# Substitutions in a minibinder against a Nocardia oxidoreductase

A lysine sits in a loop of our target, offering a binder both a positive charge and a long hydrocarbon stem to lean against. The target is a nitroreductase family deazaflavin-dependent oxidoreductase from Nocardia, and we began with a 93-residue minibinder.

Target sequence: MRAYRWSKGRVGGRLVGCPDARILLLDHVGAKSGVRRTSPLVYIEDGDMVAVAASKAGQPNHPAWFHNLTARPDTTIQLGPETRPVRARVASDAERERLWPKLVAVFPDFEFYQQQAGDRTIPVVILDRR

Starting binder: MAKSQTVRAERPFATWHFIVTDADDNEYLVVIFPTDDGTLVPLVLDRLDDGDLPLDGDIEPADDPNVYRFTLYLEVDGELEPIALADVILDLQ

Computed backbone of the complex, before any changes:
């Protein structure tokens, strides 16, 4: 059901107020439940890299999908009409220093989320083609 | 078992945020992305204290132009079961 709403040409669509922000669909498997889940996430491309932020809207704990990808890093994303197999990894400090400003540039809510997250540094997750 | 409620969403920048509560008083975070074709996309519904549930959400217009009907689902044995209902006030001004 959720995929059909996205399939109306919405995957990779534009957000009101953030025209450069684009959305991918991330597949992941519940680490405890074993159930497949799909989460829409803002992303950027940097060369061949795709990067997302584990912001959980600024909550002090990581989102479930971050933990699920730690347990099972090989998964699939949808970028517009493309379904792409990927392997997730947490960005190094140097990678995060480079990528975080790019994420904030397309989606300023991330800066607010980092402020709200307190002592939690919001991870950047890189989704490598596999 | 769905609980009916009215909530007011907050919008710090580009997205709206609200909390919906089920019949057992568990709280769930919802983020709504507004897209340029006028649709609203709910982002990852995490339980505030435990996010490993197979949750899904659906949001659609209500009769009032600033009110949307939100349904929170839990997937049980491959079927979506509604566990919370909310009239969501989105301040579009």
């Amino acid at each position: 059901m959720r995929a059909y709403r996205w399939s109306k040409g919405r995957v990779g669509g534009r957000l009101v107020g953030c025209p450069d922000a684009r959305i991918l669909l991330l597949d992941h498997v519940g680490a405890k439940s074993g159930v497949r889940r799909t989460s829409p996430l803002v992303y950027i491309e940097d060369g061949d890299m795709v990067a997302v932020a584990a912001s959980k809207a600024g909550q002090p704990n990581h989102p479930a999908w971050f933990h699920n990808l730690t347990a099972r890093p090989d998964t699939t994303i949808q970028l517009g009409p493309e379904t792409r197999p990927v392997r997730a990894r947490v960005a190094s400090d140097a990678e995060r220093e480079r990528l975080w400003p790019k994420l904030v540039a397309v989606f300023p809510d991330f800066e607010f989320y980092q402020q709200q997250a307190g002592d939690r540094t919001i991870p950047v997750v890189i989704l490598d083609r596999r | 078992m769905a609980k009916s409620q009215t909530v007011r969403a907050e919008r710090p920048f580009a997205t709206w945020h609200f909390i919906v509560t089920d019949a057992d008083d568990n709280e769930y975070l919802v983020v709504i992305f507004p897209t340029d074709d006028g649709t609203l996309v709910p982002l990852v519904l995490d339980r505030l204290d435990d996010g490993d549930l197979p949750l899904d959400g659906d949001i659609e217009p209500a009769d009032d132009p600033n009110v949307y009907r939100f349904t929170l689902y839990l997937e049980v044995d491959g079927e979506l079961e509604p566990i919370a209902l909310a009239d969501v006030i989105l301040d579009l001004q």

That lysine, K56, met the binder's L29 and D46. Elsewhere, a binder loop spanning positions 12 to 15 lay against the target's F107, D109, F112 and Y113, and the binder's third strand paired with the target's backbone at V16.

Every structure and binding outcome here was computed, and none was measured in an experiment. A script chose the substitutions, and each candidate was compared with its parent, the best design up to that point.

## F13H

Our model estimated that F13H left binding about unchanged. In the binder's loop, phenylalanine had rested on the target's D109 and F112, whereas histidine rested on P108 and D109. The position seemed to tolerate a more polar ring, but we kept the parent.

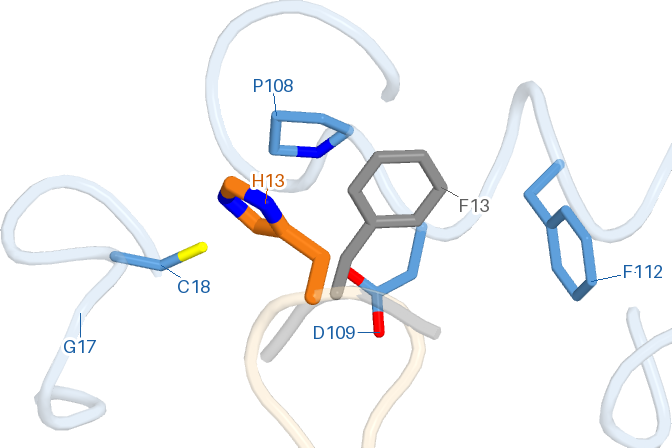
F13H near the target's P108, D109 and F112, with the old side chain gray, the new one orange and target residues blue. These views use one predicted model apiece and draw its polar contacts as dashes; the description keeps to bonds found in a majority of the models.

## V41E

V41E yielded a tighter predicted binder. Valine, on the fourth strand, had no lasting target contact, while glutamate formed a salt bridge with the target's R10. The backbone of binder D49 also gained hydrogen bonds to the target's K56 and N61, so the benefit may have reached beyond the charge pair. This became the parent.

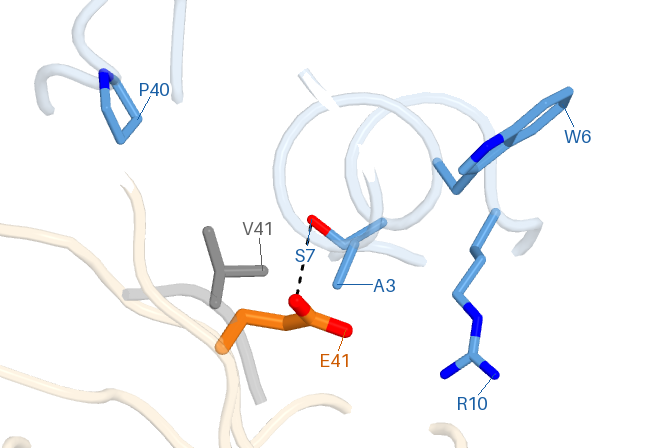
V41E near the target's W6, S7 and R10.

## D46E

With D46E, predicted affinity decreased. The longer acid, also on the fourth strand, kept its hydrogen bond to the target's A64 backbone, added a salt bridge with K56 and packed on P63 and A64. However, binder residues 45, 47 and 48 lost backbone hydrogen bonds, which may have outweighed those gains in this parent.

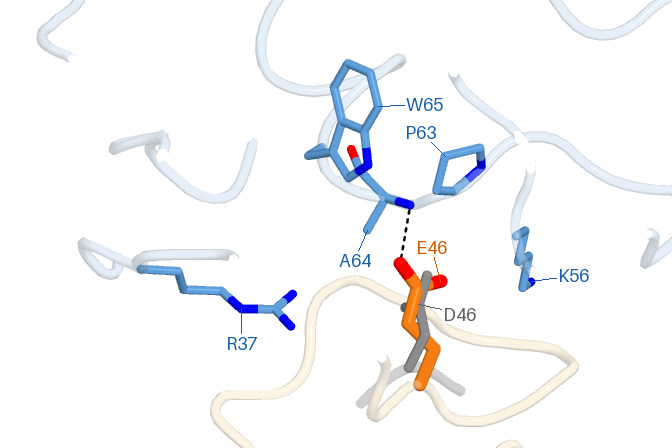
D46E near the target's K56, P63 and A64.

## L55W

Per the model, binding moved downward after L55W. Leucine, on the fifth strand, only grazed the target's R37, and tryptophan did no more. Binder F33 lost the target's I23, and binder D49 its bond to K56, suggesting that the extra bulk disturbed the fit.

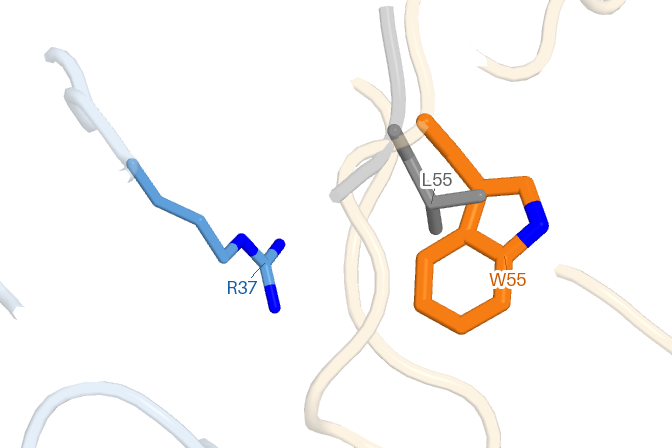
L55W beside the target's R37.

## D56E

The model estimated that D56E greatly diminished binding. The binder's fifth-strand aspartate had hydrogen-bonded to the target's M1 backbone, but glutamate merely brushed R2 and A3. Binder D46 also lost its bond to the target's A64. Keeping the charge was apparently not enough in this setting.

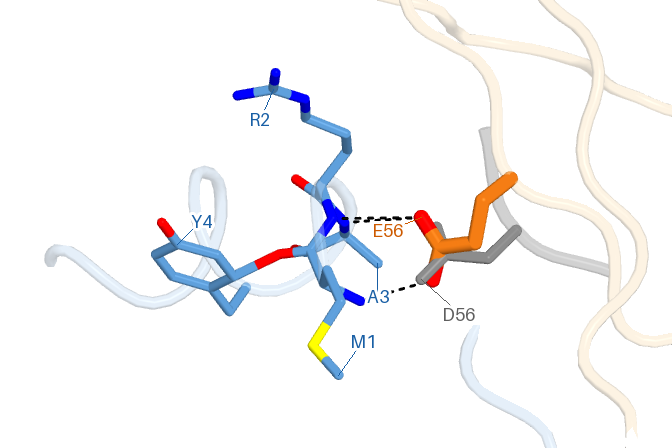
D56E near the target's M1, R2 and A3.

## A14E/H17R/T35V/D46Q

A14E/H17R/T35V/D46Q yielded a far looser predicted binder, which the model could not place with confidence. In the parent, A14, H17 and D46 had hydrogen-bonded to the target's D109, Y113 and A64 respectively, while T35 made little contact. No single substitution could be blamed.

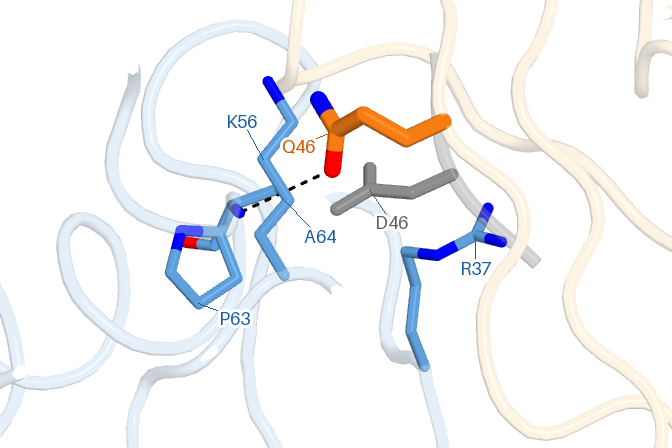
The D46Q site near the target's K56, P63 and A64.

## R11K/L29M/E41T/D58Y

With R11K/L29M/E41T/D58Y, predicted affinity fell sharply. Binder position 11 still had no steady partner, and methionine at 29 touched the target's Q59 in place of K56 and A57. Threonine at 41 traded the salt bridge with R10 for packing on W6, and tyrosine at 58 reached the target's R5. The new packing apparently did not offset the losses, though their shares were unknown.

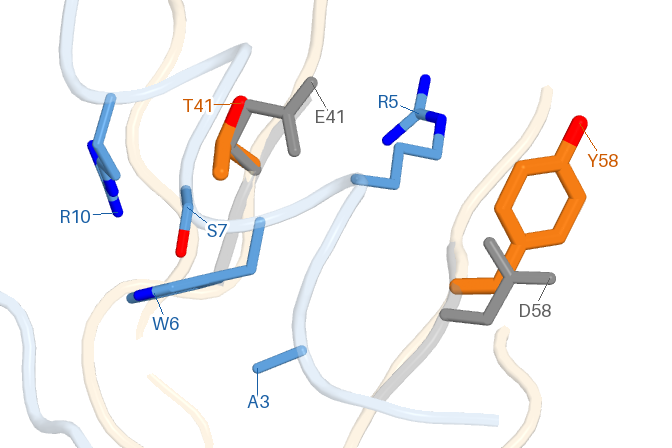
E41T and D58Y near the target's R5, W6 and R10.

## D46N

Modelled binding moved far downward after D46N. The neutral amide hardly reached the target's K56 and no longer bonded to the A64 backbone, while binder L29 slipped from K56 and A57 to Q59. Since asparagine is about the size of aspartate, this suggested that the negative charge mattered.

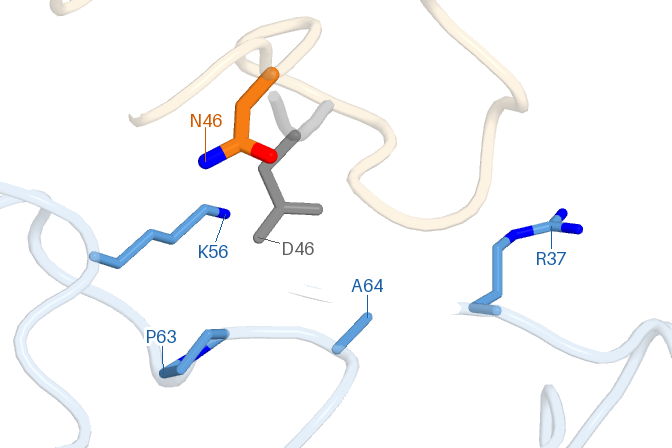
D46N near the target's K56 and A64.

## L48Y

Our model estimated that L48Y weakened binding severely. Leucine, in the loop after the fourth strand, had packed on the target's Q59 while its backbone bonded to K56 and N61. Tyrosine held none of these, perhaps because the larger ring did not fit with the loop in place.

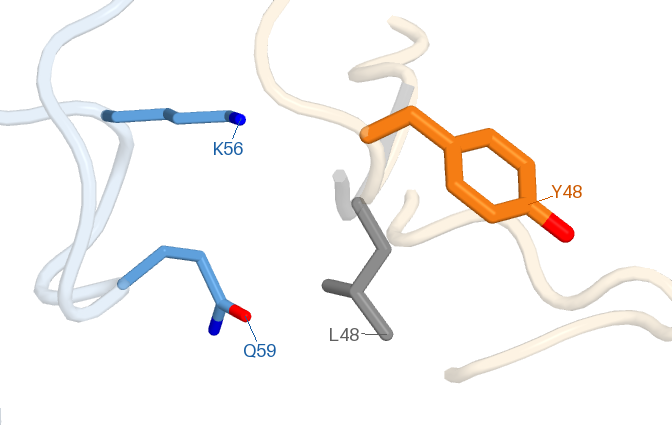
L48Y near the target's K56 and Q59.

## R47P

R47P yielded a predicted binder roughly equivalent to the parent, which we retained. This fourth-strand position bonded to the target's K56 through its backbone, and proline, which still offers a carbonyl oxygen, kept that bond. The arginine side chain seemed dispensable, although binder D46 lost its bond to the target's A64.

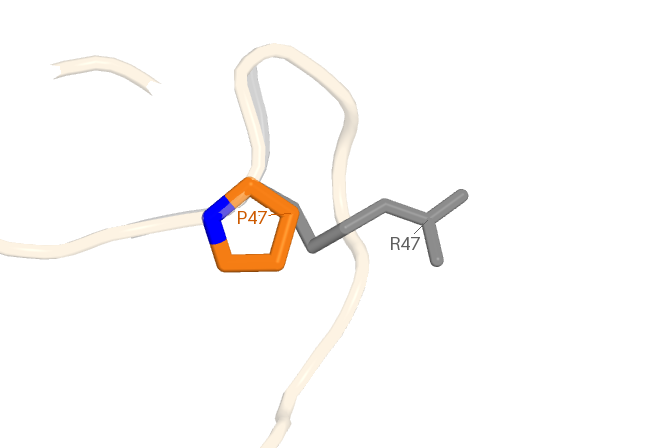
R47P, with no target residue close enough to be drawn.

## F13L/H17F/P54T/D56P

With F13L/H17F/P54T/D56P, predicted affinity dropped steeply, and no reliable pose emerged. The parent's F13 had packed on the target's C18, P108 and D109, and its P54 on V35. Its H17 and D56 had hydrogen-bonded to the target's Y113 and M1, using polar groups that the replacements lacked. The effects could not be separated.

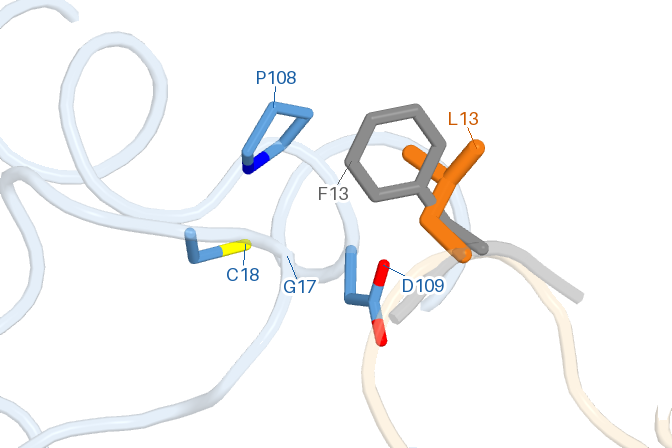
The F13L site near the target's C18, P108 and D109.

## D58M

Per the model, binding moved far downward after D58M. Neither side chain at this fifth-strand position held a steady target contact, yet binder residues 46 to 48 lost hydrogen bonds to the target's A64 and K56. The local contacts did not explain this, though losing an acid near the target's arginine-rich amino terminus may have contributed.

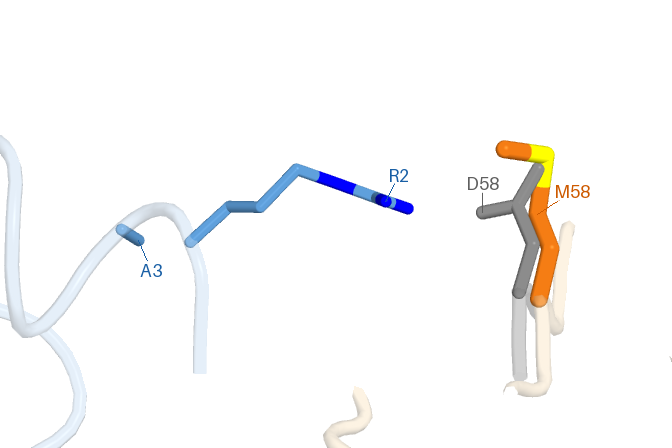
D58M near the target's R2 and A3.

## L29F/L43F/D52S/D56L

The model estimated that L29F/L43F/D52S/D56L greatly diminished binding, and it found no trustworthy placement. The leucines, which had packed on the target's K56, A57 and P40, became bulkier. Both acids vanished, including binder D52, which had a salt bridge with the target's R37 and a hydrogen bond to N68. Crowding or lost charge could have been responsible.

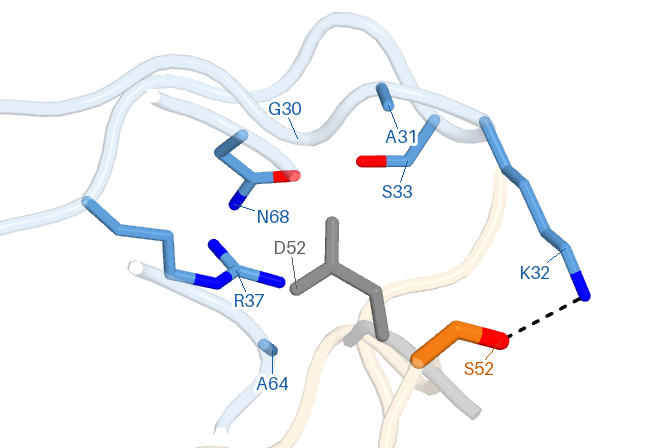
The D52S site near the target's R37, A64 and N68.

## P12D

P12D yielded predicted binding on a par with the parent's. Proline, in the binder's loop, had packed on the target's F112, whereas aspartate packed on Y113 and hydrogen-bonded to Q116. Binder F13 took up the F112 contact, so the exchange appeared even, and the parent stayed.

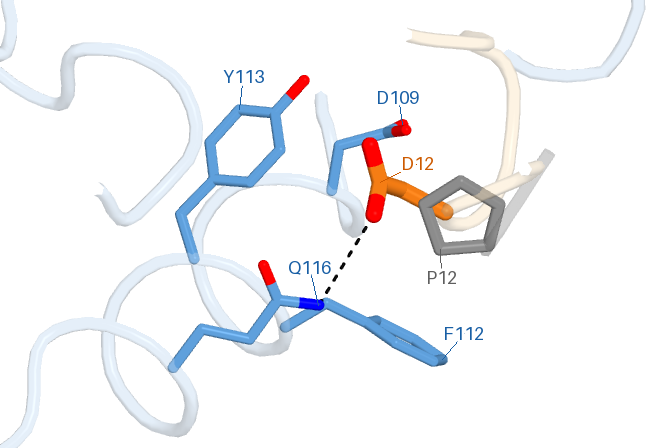
P12D near the target's F112, Y113 and Q116.

## D50A

With D50A, predicted affinity decreased greatly. This loop aspartate had hydrogen-bonded to the target's N61, which a methyl group cannot do, and alanine only skimmed K56. Neighbouring binder D49 lost its backbone bond to K56, so the acid may have helped hold the loop in position.

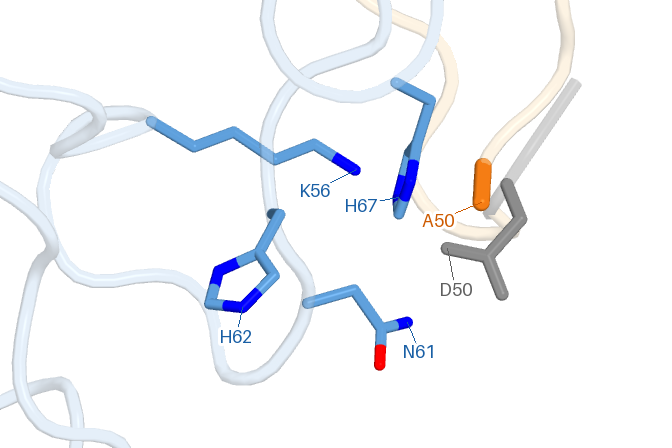
D50A near the target's K56 and N61.

## P34R/D46E/R47P/D56E

Modelled binding moved upward after P34R/D46E/R47P/D56E. Arginine at 34, on the third strand, preserved the backbone pairing with the target's V16. Glutamate at 46 added packing on the target's P63 and A64, proline at 47 kept the bond to K56, and glutamate at 56 had no steady partner. Binder D36 and D37 gained contacts with the target's V11, G12 and R14.

Notice that D46E and D56E had each lowered predicted binding alone, and R47P had been neutral. P34R was never tried alone, so we could credit only the combination. All four were carried forward.

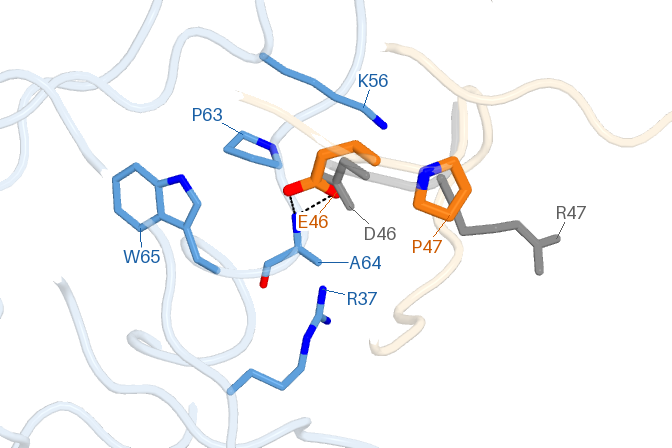
D46E and R47P near the target's K56, P63 and A64.

## F33L

Our model estimated that F33L made little difference to binding. On the third strand, the smaller leucine kept the target's L15 but lost I23. New backbone bonds, from binder F13 to the target's D109 and from binder D36 to R14, may have compensated. We kept phenylalanine.

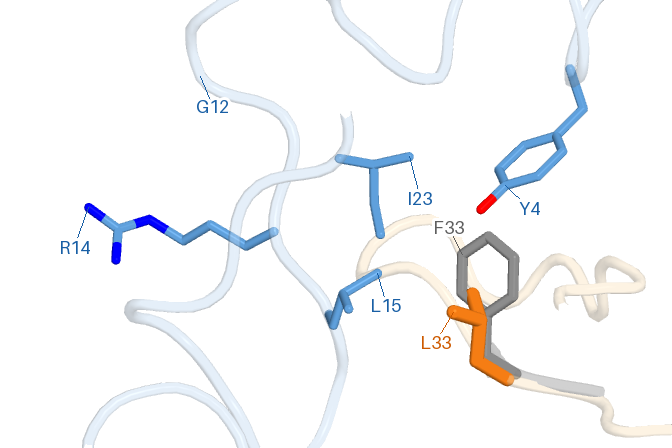
F33L near the target's L15 and I23.

## P12A

P12A yielded a tighter predicted binder and was carried forward. Alanine kept the packing on the target's F112 and added D109. Binder F13 and T15 also gained contacts with D109, while binder H17 moved from Y113 to F112. Removing proline's ring may have let the loop settle closer, although aspartate here had brought no net gain, so small size probably helped too.

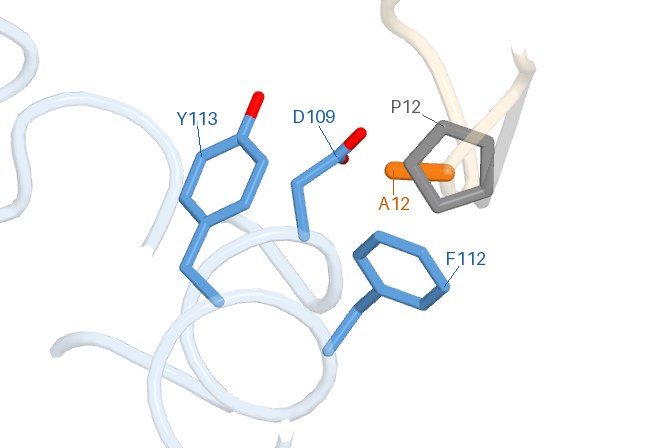
P12A near the target's D109, F112 and Y113.

## F13L/E41A/E46M/L55A

With F13L/E41A/E46M/L55A, predicted affinity fell far below the parent's, and the binder shifted on the target. Leucine at 13 lost the target's C18, and methionine at 46 lost the bond to A64. Position 41 had no steady contact before or after, and position 55 remained peripheral. Losing the acid at 46 echoed D46N, but this candidate could not isolate it.

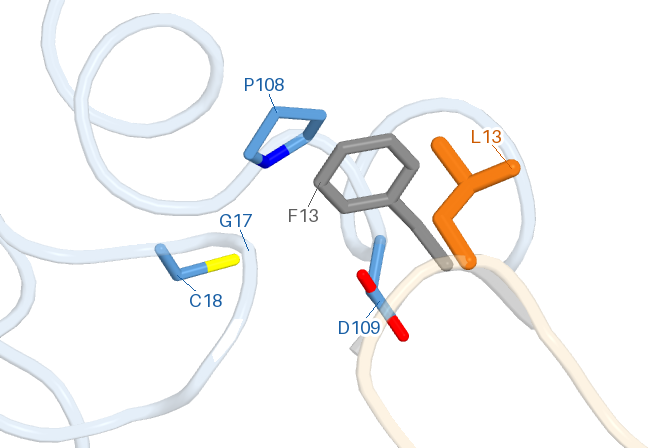
The F13L site near the target's C18, P108 and D109.

## What this target wants

The best design carried P12A/P34R/V41E/D46E/R47P/D56E. It had a confidently modelled interface and far stronger predicted binding than the starting design.

Final binder: MAKSQTVRAERAFATWHFIVTDADDNEYLVVIFRTDDGTLEPLVLEPLDDGDLPLEGDIEPADDPNVYRFTLYLEVDGELEPIALADVILDLQ

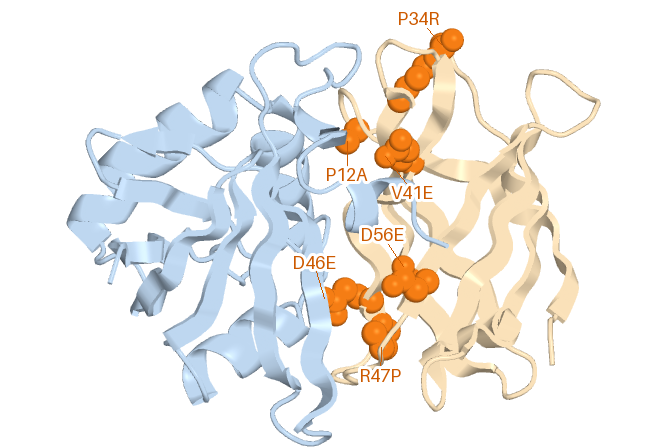
The whole final complex, with the target pale blue, the binder pale orange and side chains that differ from the start as orange spheres.

The predictions favored acids facing this target's basic and polar surface. They favored a carboxylate at binder position 46, beside the target's K56 and A64, with the better length depending on the other substitutions, and aspartate at 50 for the target's N61. In the final model, binder D52, E56 and D58 paired with the target's R37, R5 and R2 respectively. Glutamate at 41 was favored too, although its salt bridge did not persist.

Backbone hydrogen bonds carried much of the remaining interface: binder 13 to 15 with the target's D109, 34 and 36 with V16 and R14, and 47 to 49 with K56 and N61. Around them, the predictions favored a small alanine at binder position 12, leucine at 48 and a hydrophobic side chain at 33, and they tolerated either ring tried at 13.

They disfavored large aromatics at binder positions 48 and 55, and neutral replacements for the acids at 46, 50 and 58. Even lengthening an acid was best judged together with the rest of the sequence.